# Side-chain swaps in a nanobody against an HNH endonuclease motif protein

Our target is an HNH endonuclease signature motif containing protein from Geodermatophilaceae, or possibly one domain of it.

Target sequence: MEVGHRQPTAKVRDAVLNRDGRCRYPDCERVASLDLDHIRPWRDDRPAAGQSAAENLQSLCREHHRAKHQLRWEVRMQPDGSIVWRNNLLDITATTRPGG

Starting nanobody, numbered sequentially along its chain: QVQLVESGGGSVQAGGSLRLSCAASGKGYEILQIGWFRQAPGKEREGVAALIYIDSKGYYADSVKGRFTVSLDNAKNTVYLQMNSLKPEDTALYYCAAIAIPSYSKSPYDTDIYWGQGTQVTVSA

Modelled complex:
């Protein structure tokens, strides 16, 4: 499902939204109007392939998509589908699971 | 531009409690997060807890989970750190730090970090 562009395909977008069910920010319940966020930030100095694959995307509401950047959260997808949020300023973590 | 004033430090015996305050002010800025840090003599500074304003949730280091609680008083723009079941190893200079953004900003990357001067906590065995 990977493509060579920054924007994910419709198929990848649908897979990510369906996988997540809601905004993946810790304890957020928003289920609509979700952005797709690159878990590892997009890098122009790297091959495009794989950077917009489903395993590097998560669903975030606009408010928490901005907060990820404003607060410089580090985010990582685990093999079991959980997402670990690490606050780089404080070295403190929180974890969310798919669907809540 | 953003000013942080810590208070509430002092001496207490092991098992005791203290409440620290971090009063934030700064015209023209929006406070997004306040974090608490501590540094003991001979040790590196470490993060203790944070409160993120948009969801009013506390986040904690493993060493203090279950003993420390952060809370926000919006009316006073003050974040509290309630410290219970204190141990001698909690002895440190405690600082707050804020992540804030100018109210006029159009970019989420315009945030900066502001530090308080610290308040001493001493826990006797």
């Amino acid at each position: 499902m990977e493509v060579g562009h920054r924007q994910p395909t419709a198929k990848v977008r649908d897979a990510v939204l369906n996988r997540d069910g809601r905004c993946r920010y810790p304890d957020c319940e928003r289920v609509a109007s979700l952005d797709l966020d690159h878990i590892r930030p997009w890098r122009d100095d790297r091959p495009a392939a794989g950077q917009s694959a489903a395993e590097n995307l998560q669903s975030l509401c606009r408010e928490h998509h901005r907060a990820k950047h404003q607060l410089r959260w580090e985010v990582r997808m685990q093999p079991d589908g959980s997402i670990v949020w690490r606050n780089n300023l404080l070295d403190i973590t929180a974890t969310t699971r798919p669907g809540g | 531009q953003v000013q942080l004033v810590e208070s509430g430090g002092g001496s207490v015996q092991a098992g005791g409690s203290l409440r620290l305050s971090c009063a934030a002010s700064g015209k023209g800025y929006e406070i997004l997060q306040i974090g608490w840090f501590r540094q003991a003599p001979g040790k590196e500074r470490e993060g203790v807890a944070a409160l993120i304003y948009i969801d009013s949730k506390g986040y904690y280091a493993d060493s203090v989970k279950g003993r420390f609680t952060v809370s926000l008083d919006n009316a006073k723009n003050t974040v509290y750190l309630q410290m219970n079941s204190l141990k001698p190893e909690d002895t440190a200079l405690y600082y707050c730090a804020a992540i804030a953004i100018p109210s006029y900003s159009k970019s989420p990357y315009d945030t900066d970090i502001y530090w308080g001067q610290g308040t001493q906590v001493t826990v006797s065995a």

Every structure and binding effect we discuss is computed, and none has been measured.

## Trial 1: Y59->L

We begin in the binder's CDR2, where Y59 rests against the target's W73, and swap it for leucine. According to the prediction, the Y59->L variant binds better than the starting design, so we carry it forward.

Leucine keeps W73 and also reaches the target's N87 and I92, while the binder's A61 settles against I92. There are trades: the binder's I52 leaves W73, and its K57 exchanges a salt bridge with the target's D27 for a hydrogen bond to that residue's backbone. A compact, branched hydrocarbon probably nestles into this largely greasy patch more easily than tyrosine.

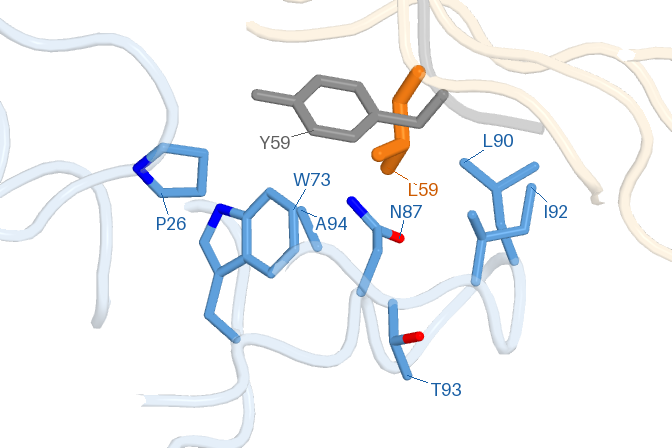
Y59->L near the target's W73, N87 and I92, with the old side chain gray, the new one orange and target residues blue. Dashes in these pictures mark polar contacts in a single prediction; the description keeps to bonds found in a majority of the models.

## Trial 2: I99->V

In CDR3, the binder's I99 touches the target's L71 and L89. Valine is one carbon shorter. The predicted effect of I99->V on binding is detrimental, and we keep isoleucine.

Valine holds L71 but loses L89. The binder also gives up K57's hydrogen bond and A61's contact with the target. That extra carbon seems to be needed to span the two leucines.

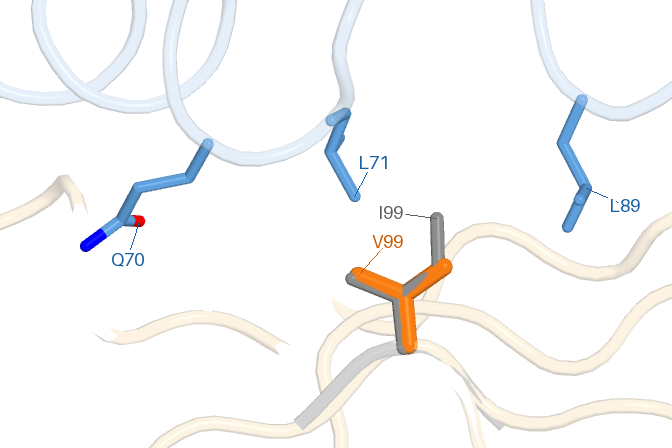
I99->V beside the target's L71 and L89.

## Trial 3: I52->W

The binder's I52, in CDR2, lies against the target's L71, and we try tryptophan. With I52->W in place, the binder is predicted to fall far short of the best design so far.

No reliable bound arrangement emerges, so we have no new contacts to read. The double ring may simply be too bulky for this space.

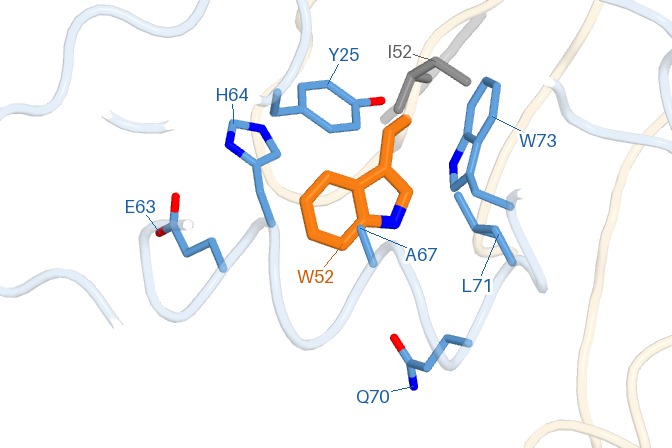
I52->W among the target's Y25, L71 and W73.

## Trial 4: L59->S

The binder's L59 sits against the target's W73, N87 and I92. We swap it for serine, and the modelled grip loosens sharply.

The complex cannot be placed with confidence. Serine is small and polar, so it presumably leaves bare the hydrophobic surface that leucine covers.

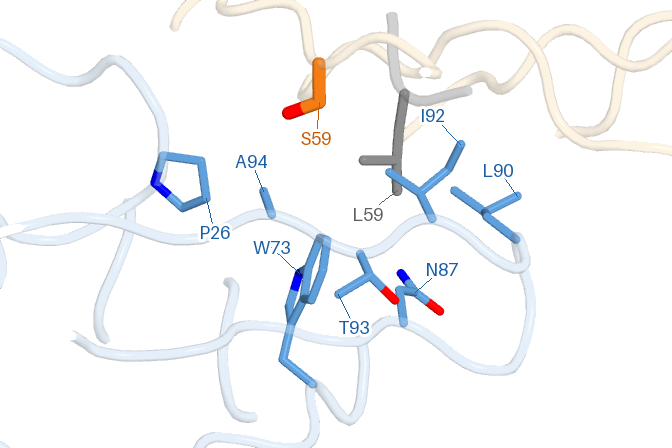
L59->S with the target's W73, N87 and I92.

## Trial 5: K57->R

In CDR2, the binder's K57 lies along the target's D27 and hydrogen-bonds to its backbone. With K57->R in place, predicted binding is about the same as for the best design so far, and lysine stays.

Arginine still leans on D27, but forms a salt bridge instead of the backbone bond, and the binder's A61 loses the target's I92. These changes may roughly cancel. Notice that adding a salt bridge does not guarantee a gain.

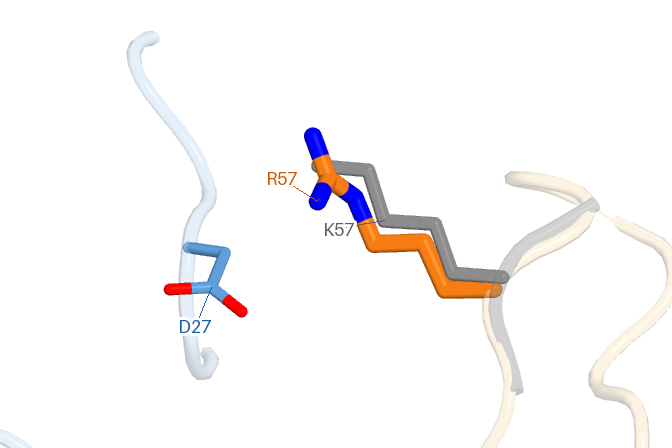
K57->R next to the target's D27.

## Trial 6: G35->Q

The binder's G35, at the end of CDR1, only grazes the target's L90. Here we try glutamine. The G35->Q variant is predicted to leave the binder far less able to bind.

It yields no dependable complex. Having no side chain may be glycine's contribution: it leaves room for the target's L89 and L90, which a long polar group would crowd.

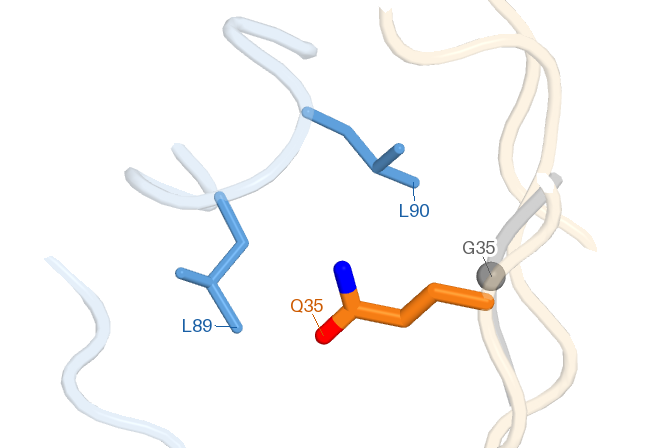
G35->Q near the target's L89 and L90.

## Trial 7: I99->P

We return to the binder's I99, between the target's L71 and L89, with proline. According to the prediction, this variant binds far worse than the best design so far.

Its placement on the target is uncertain. Proline lacks isoleucine's reach, as valine does. It also restricts the backbone and removes an amide hydrogen, which could distort the base of CDR3.

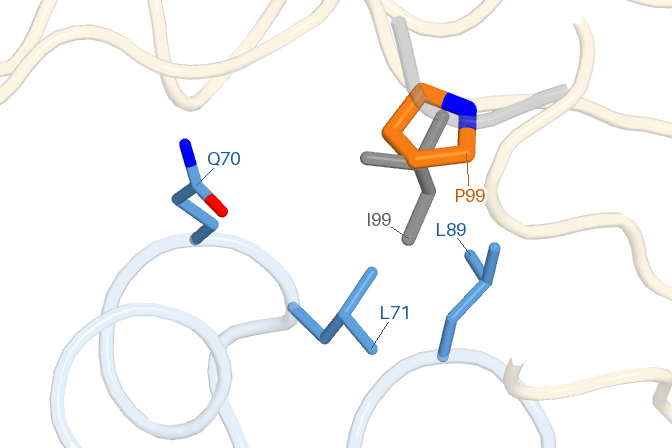
I99->P laid onto the earlier design's pose, with the target's L71 and L89.

## Trial 8: I52->M

Next, the binder's I52, which touches the target's L71, becomes methionine. The computed effect on binding is unfavorable, so the swap is dropped.

Methionine keeps L71 and adds the target's Y25, but the binder's L59 loses the target's N87, and A61 loses I92. The flexible chain may win its new contact by unsettling its neighbors.

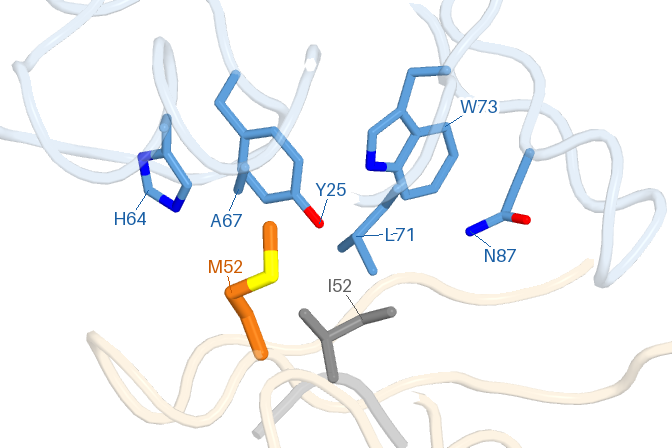
I52->M with the target's Y25, L71 and N87.

## Trial 9: T111->N

The binder's T111, in CDR3, rests on the target's Q70 and hydrogen-bonds to its backbone. It also bonds to the target's R72 through both its side chain and its backbone. With T111->N in place, the binder is expected to match the best design so far, and we retain threonine.

Asparagine gives up the packing against Q70 but preserves the hydrogen bonds. That suggests the bonds are what matter most here.

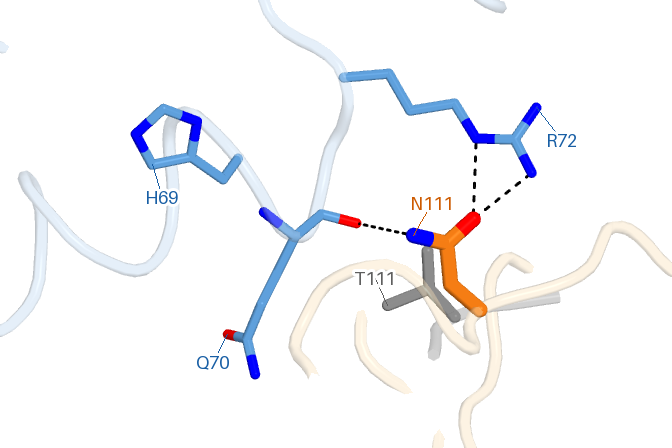
T111->N beside the target's Q70 and R72.

## Trial 10: T111->Y

Now we swap the same binder threonine, bonded to the target's Q70 and R72, for tyrosine. The binder's predicted hold on the target weakens greatly.

No convincing complex forms in the model. Tyrosine has a hydroxyl too, but carries it at the far end of a ring, probably well beyond threonine's partners.

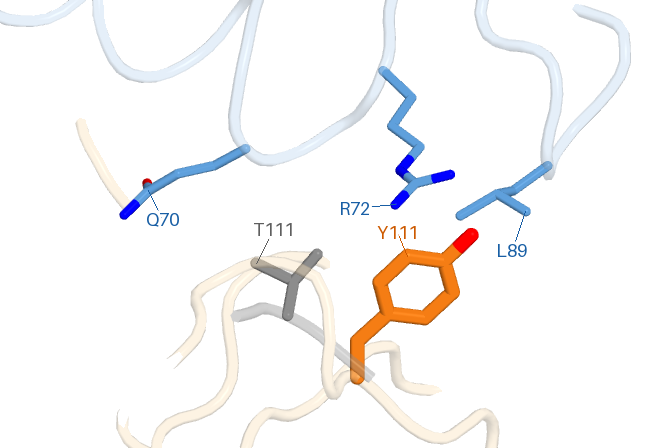
T111->Y with the target's Q70, R72 and L89.

## Trial 11: L59->H

Back in CDR2, the binder's L59 contacts the target's W73, N87 and I92. With L59->H in place, computed binding is much weaker than for the best design so far.

We get no trustworthy structure to inspect. A flat, polar ring is likely a poor substitute for leucine in both shape and chemistry.

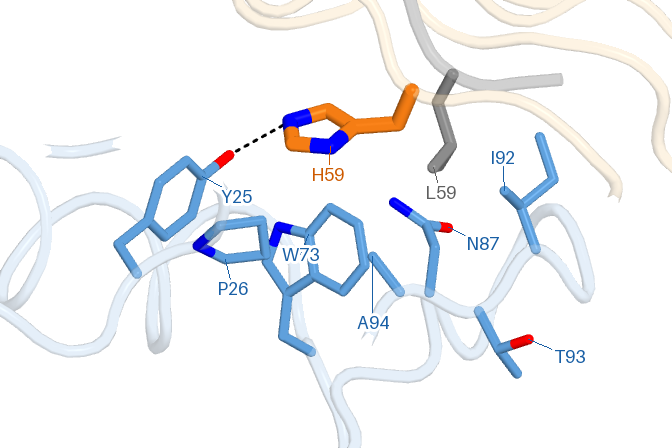
L59->H near the target's W73, N87 and I92.

## Trial 12: K57->N

The binder's K57 reaches the side chain and backbone of the target's D27, and we try asparagine. This swap is predicted to leave the binder much less able to bind.

The model settles on no clear binding position. Asparagine is short and cannot take a positive charge, so it may offer this acidic residue too little.

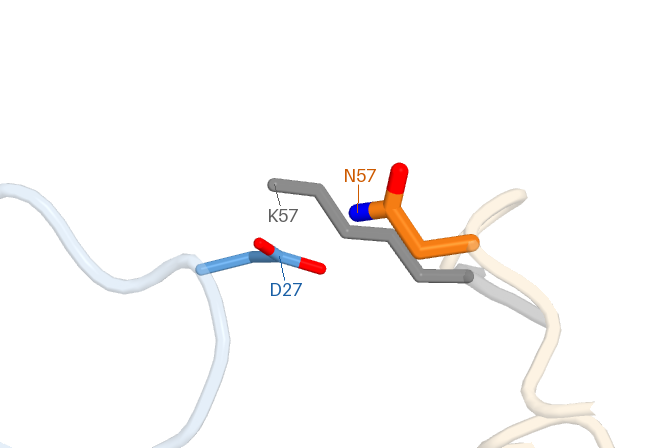
K57->N laid onto the earlier design's pose, beside the target's D27.

## Trial 13: T111->K

We put lysine in place of the binder's T111, the hydrogen-bonding partner of the target's Q70 and R72. According to the prediction, the variant binds far more poorly than the best design so far.

The docked arrangement is unreliable. Lysine probably overshoots the close-range bonds, and it would bring a positive charge near the target's R72.

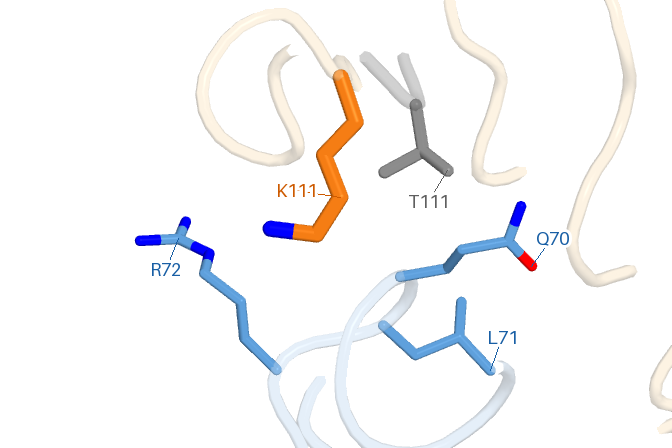
T111->K with the target's Q70, L71 and R72.

## Trial 14: T111->L

The binder's T111 both packs against the target's Q70 and makes polar contacts with Q70 and R72. This time it becomes leucine. The predicted effect on binding is strongly detrimental.

Again there is no confident complex. Leucine is close to asparagine in size, but its side chain cannot hydrogen-bond. The comparison suggests that this position needs polarity as well as a modest size.

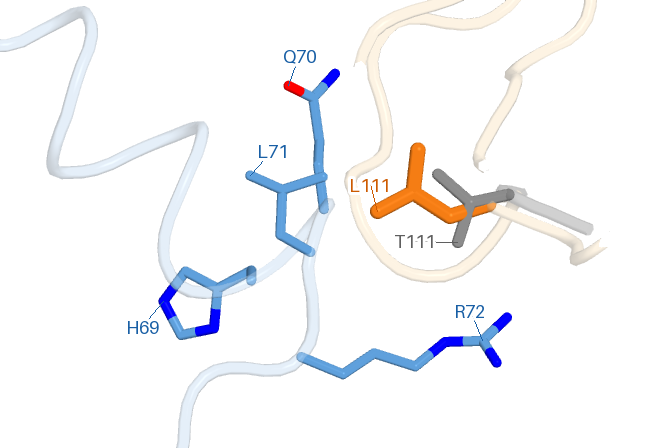
T111->L laid onto the earlier design's pose, near the target's Q70 and R72.

## Trial 15: L59->Q

Glutamine now replaces the binder's L59, which lies against the target's W73, N87 and I92. With L59->Q in place, the binder is expected to underperform the best design so far, and leucine remains.

Glutamine hydrogen-bonds to N87 but abandons the packing, and the binder's A61 loses I92. Elsewhere, the binder's I52 gains the target's Y25, and the backbone of its P108 bonds to the target's R72. These additions apparently do not repay the lost hydrophobic contact.

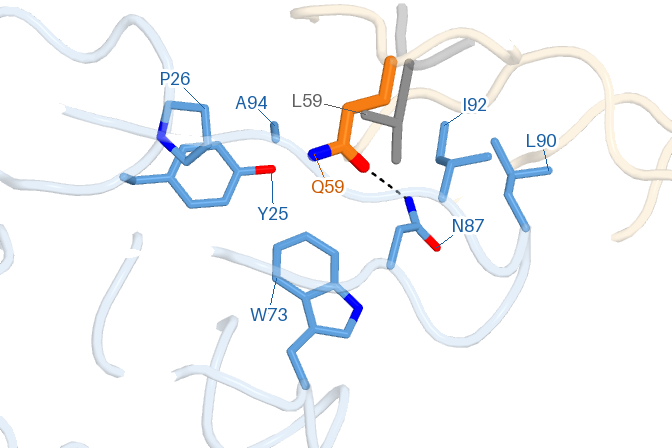
L59->Q among the target's W73, N87 and I92.

## Trial 16: K57->H

We swap the binder's K57, hydrogen-bonded to the backbone of the target's D27, for histidine. The modelled grip stays about as it is, so the swap is not adopted.

Histidine leans on D27 without the hydrogen bond, so that bond looks dispensable. Lysine, arginine and histidine are all larger than asparagine and can all carry positive charge, though histidine often does not. The contacts cannot tell us which property counts.

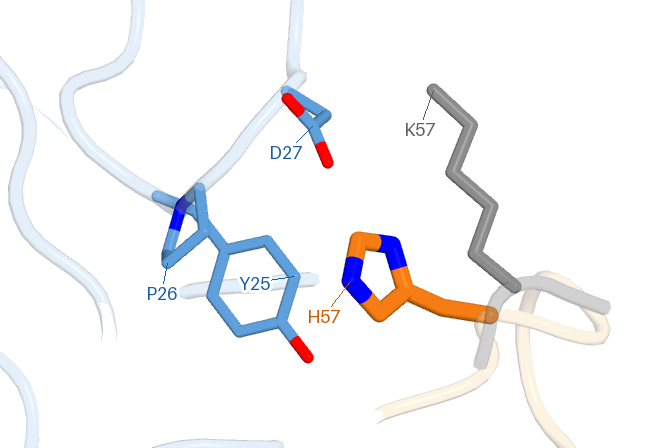
K57->H with the target's Y25, P26 and D27.

## Trial 17: P108->D

In CDR3, the binder's P108 rests against H69 and Q70 on a helix of the target. With P108->D in place, predicted binding is stronger than for the best design so far, and this swap joins Y59->L.

Aspartate packs against the target's R66 and Q70, forming a salt bridge with the arginine and a hydrogen bond with the glutamine. The H69 contact goes, as does the one between the binder's L32 and the target's L71. The gain likely comes from giving polar partners to helix residues that proline's ring cannot bond with.

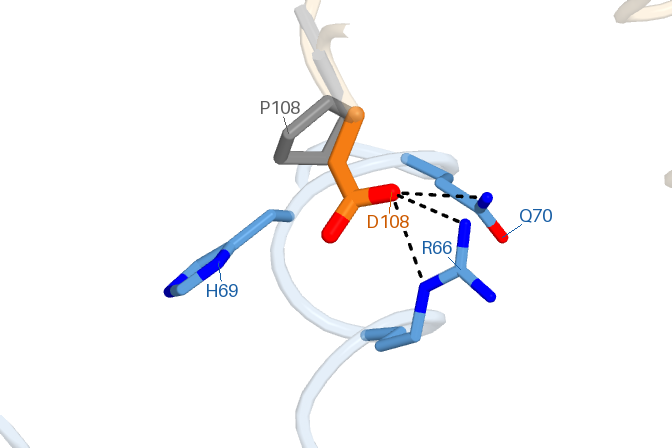
P108->D beside the target's R66, H69 and Q70.

## Trial 18: I52->F

In that updated design, the binder's I52 still touches the target's L71, and we try phenylalanine. The I52->F variant is predicted to leave the binder better able to bind, so we keep it too.

The ring contacts both L71 and the target's W73, and the binder's L32 regains L71. A single rigid ring seems to fill the space without tryptophan's bulk or methionine's flexibility, although those swaps were made before D108 was present.

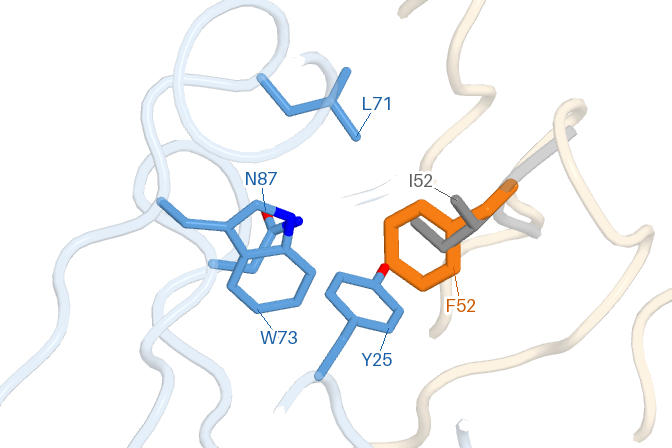
I52->F with the target's Y25, L71 and W73.

## Trial 19: L59->F

The binder's L59 continues to touch the target's W73, N87 and I92, and it too becomes phenylalanine. According to the prediction, this variant binds far worse than the best design so far, and we keep leucine.

The ring lands instead on the target's Y25, P26 and A94. The binder's Q33 trades its hydrogen bond to the target's N87 for contact with L90, while A61 loses the target's I92 and W115 loses L89. The ring apparently fits leucine's site poorly and shifts the interface. Tyrosine's weaker predicted showing here also points to shape, beyond hydrophobicity alone.

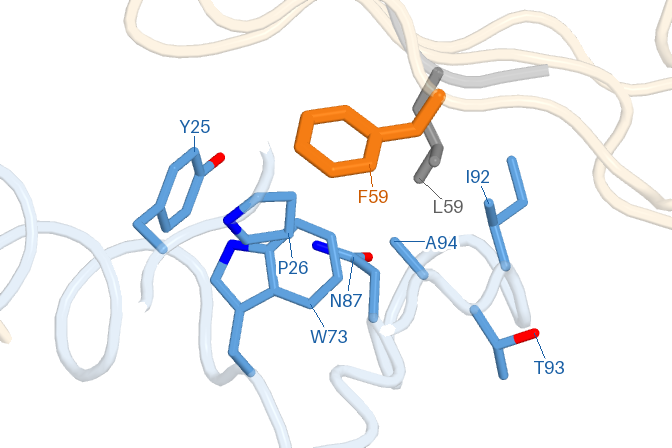
L59->F near the target's Y25, P26, W73 and A94.

## What this target wants from a binder

The best design overall is I52->F/Y59->L/P108->D. It is predicted to bind far better than the starting design, with moderate confidence in the modelled interface.

Final sequence: QVQLVESGGGSVQAGGSLRLSCAASGKGYEILQIGWFRQAPGKEREGVAALFYIDSKGLYADSVKGRFTVSLDNAKNTVYLQMNSLKPEDTALYYCAAIAIPSYSKSDYDTDIYWGQGTQVTVSA

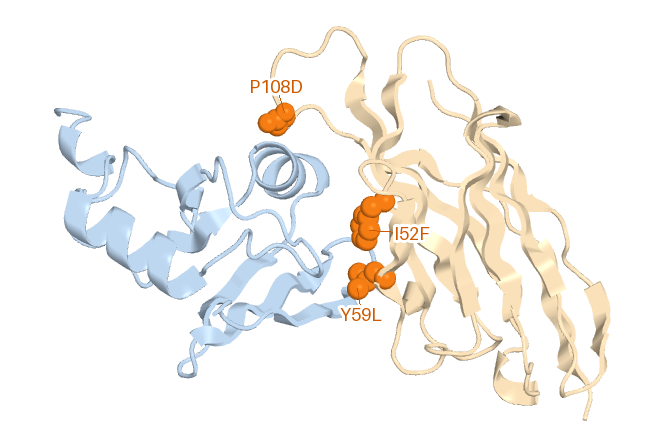
The whole final complex, with the target pale blue, the binder pale orange and the side chains that differ from the start as orange spheres.

The predictions favor closely fitted hydrophobic side chains over the target's L71, W73, L89 and I92. On the binder, that means phenylalanine at 52, leucine at 59 and isoleucine at 99, with glycine at 35 apparently leaving room. The binder's F37, A50, I113 and W115 also cover the target's L89 or L90, though no swap tests them.

Around that core, the predictions favor matched polar groups. Binder position 108 suits aspartate, facing the target's R66 and Q70. Position 111 suits threonine or asparagine, bonding to the target's Q70 and R72. Position 57 accepts lysine, arginine or histidine beside the target's D27.

On the binder, they advise against rings or polar groups at 59, tryptophan or methionine at 52, shorter side chains at 99, glutamine at 35, asparagine at 57, and long, bulky or purely hydrophobic residues at 111.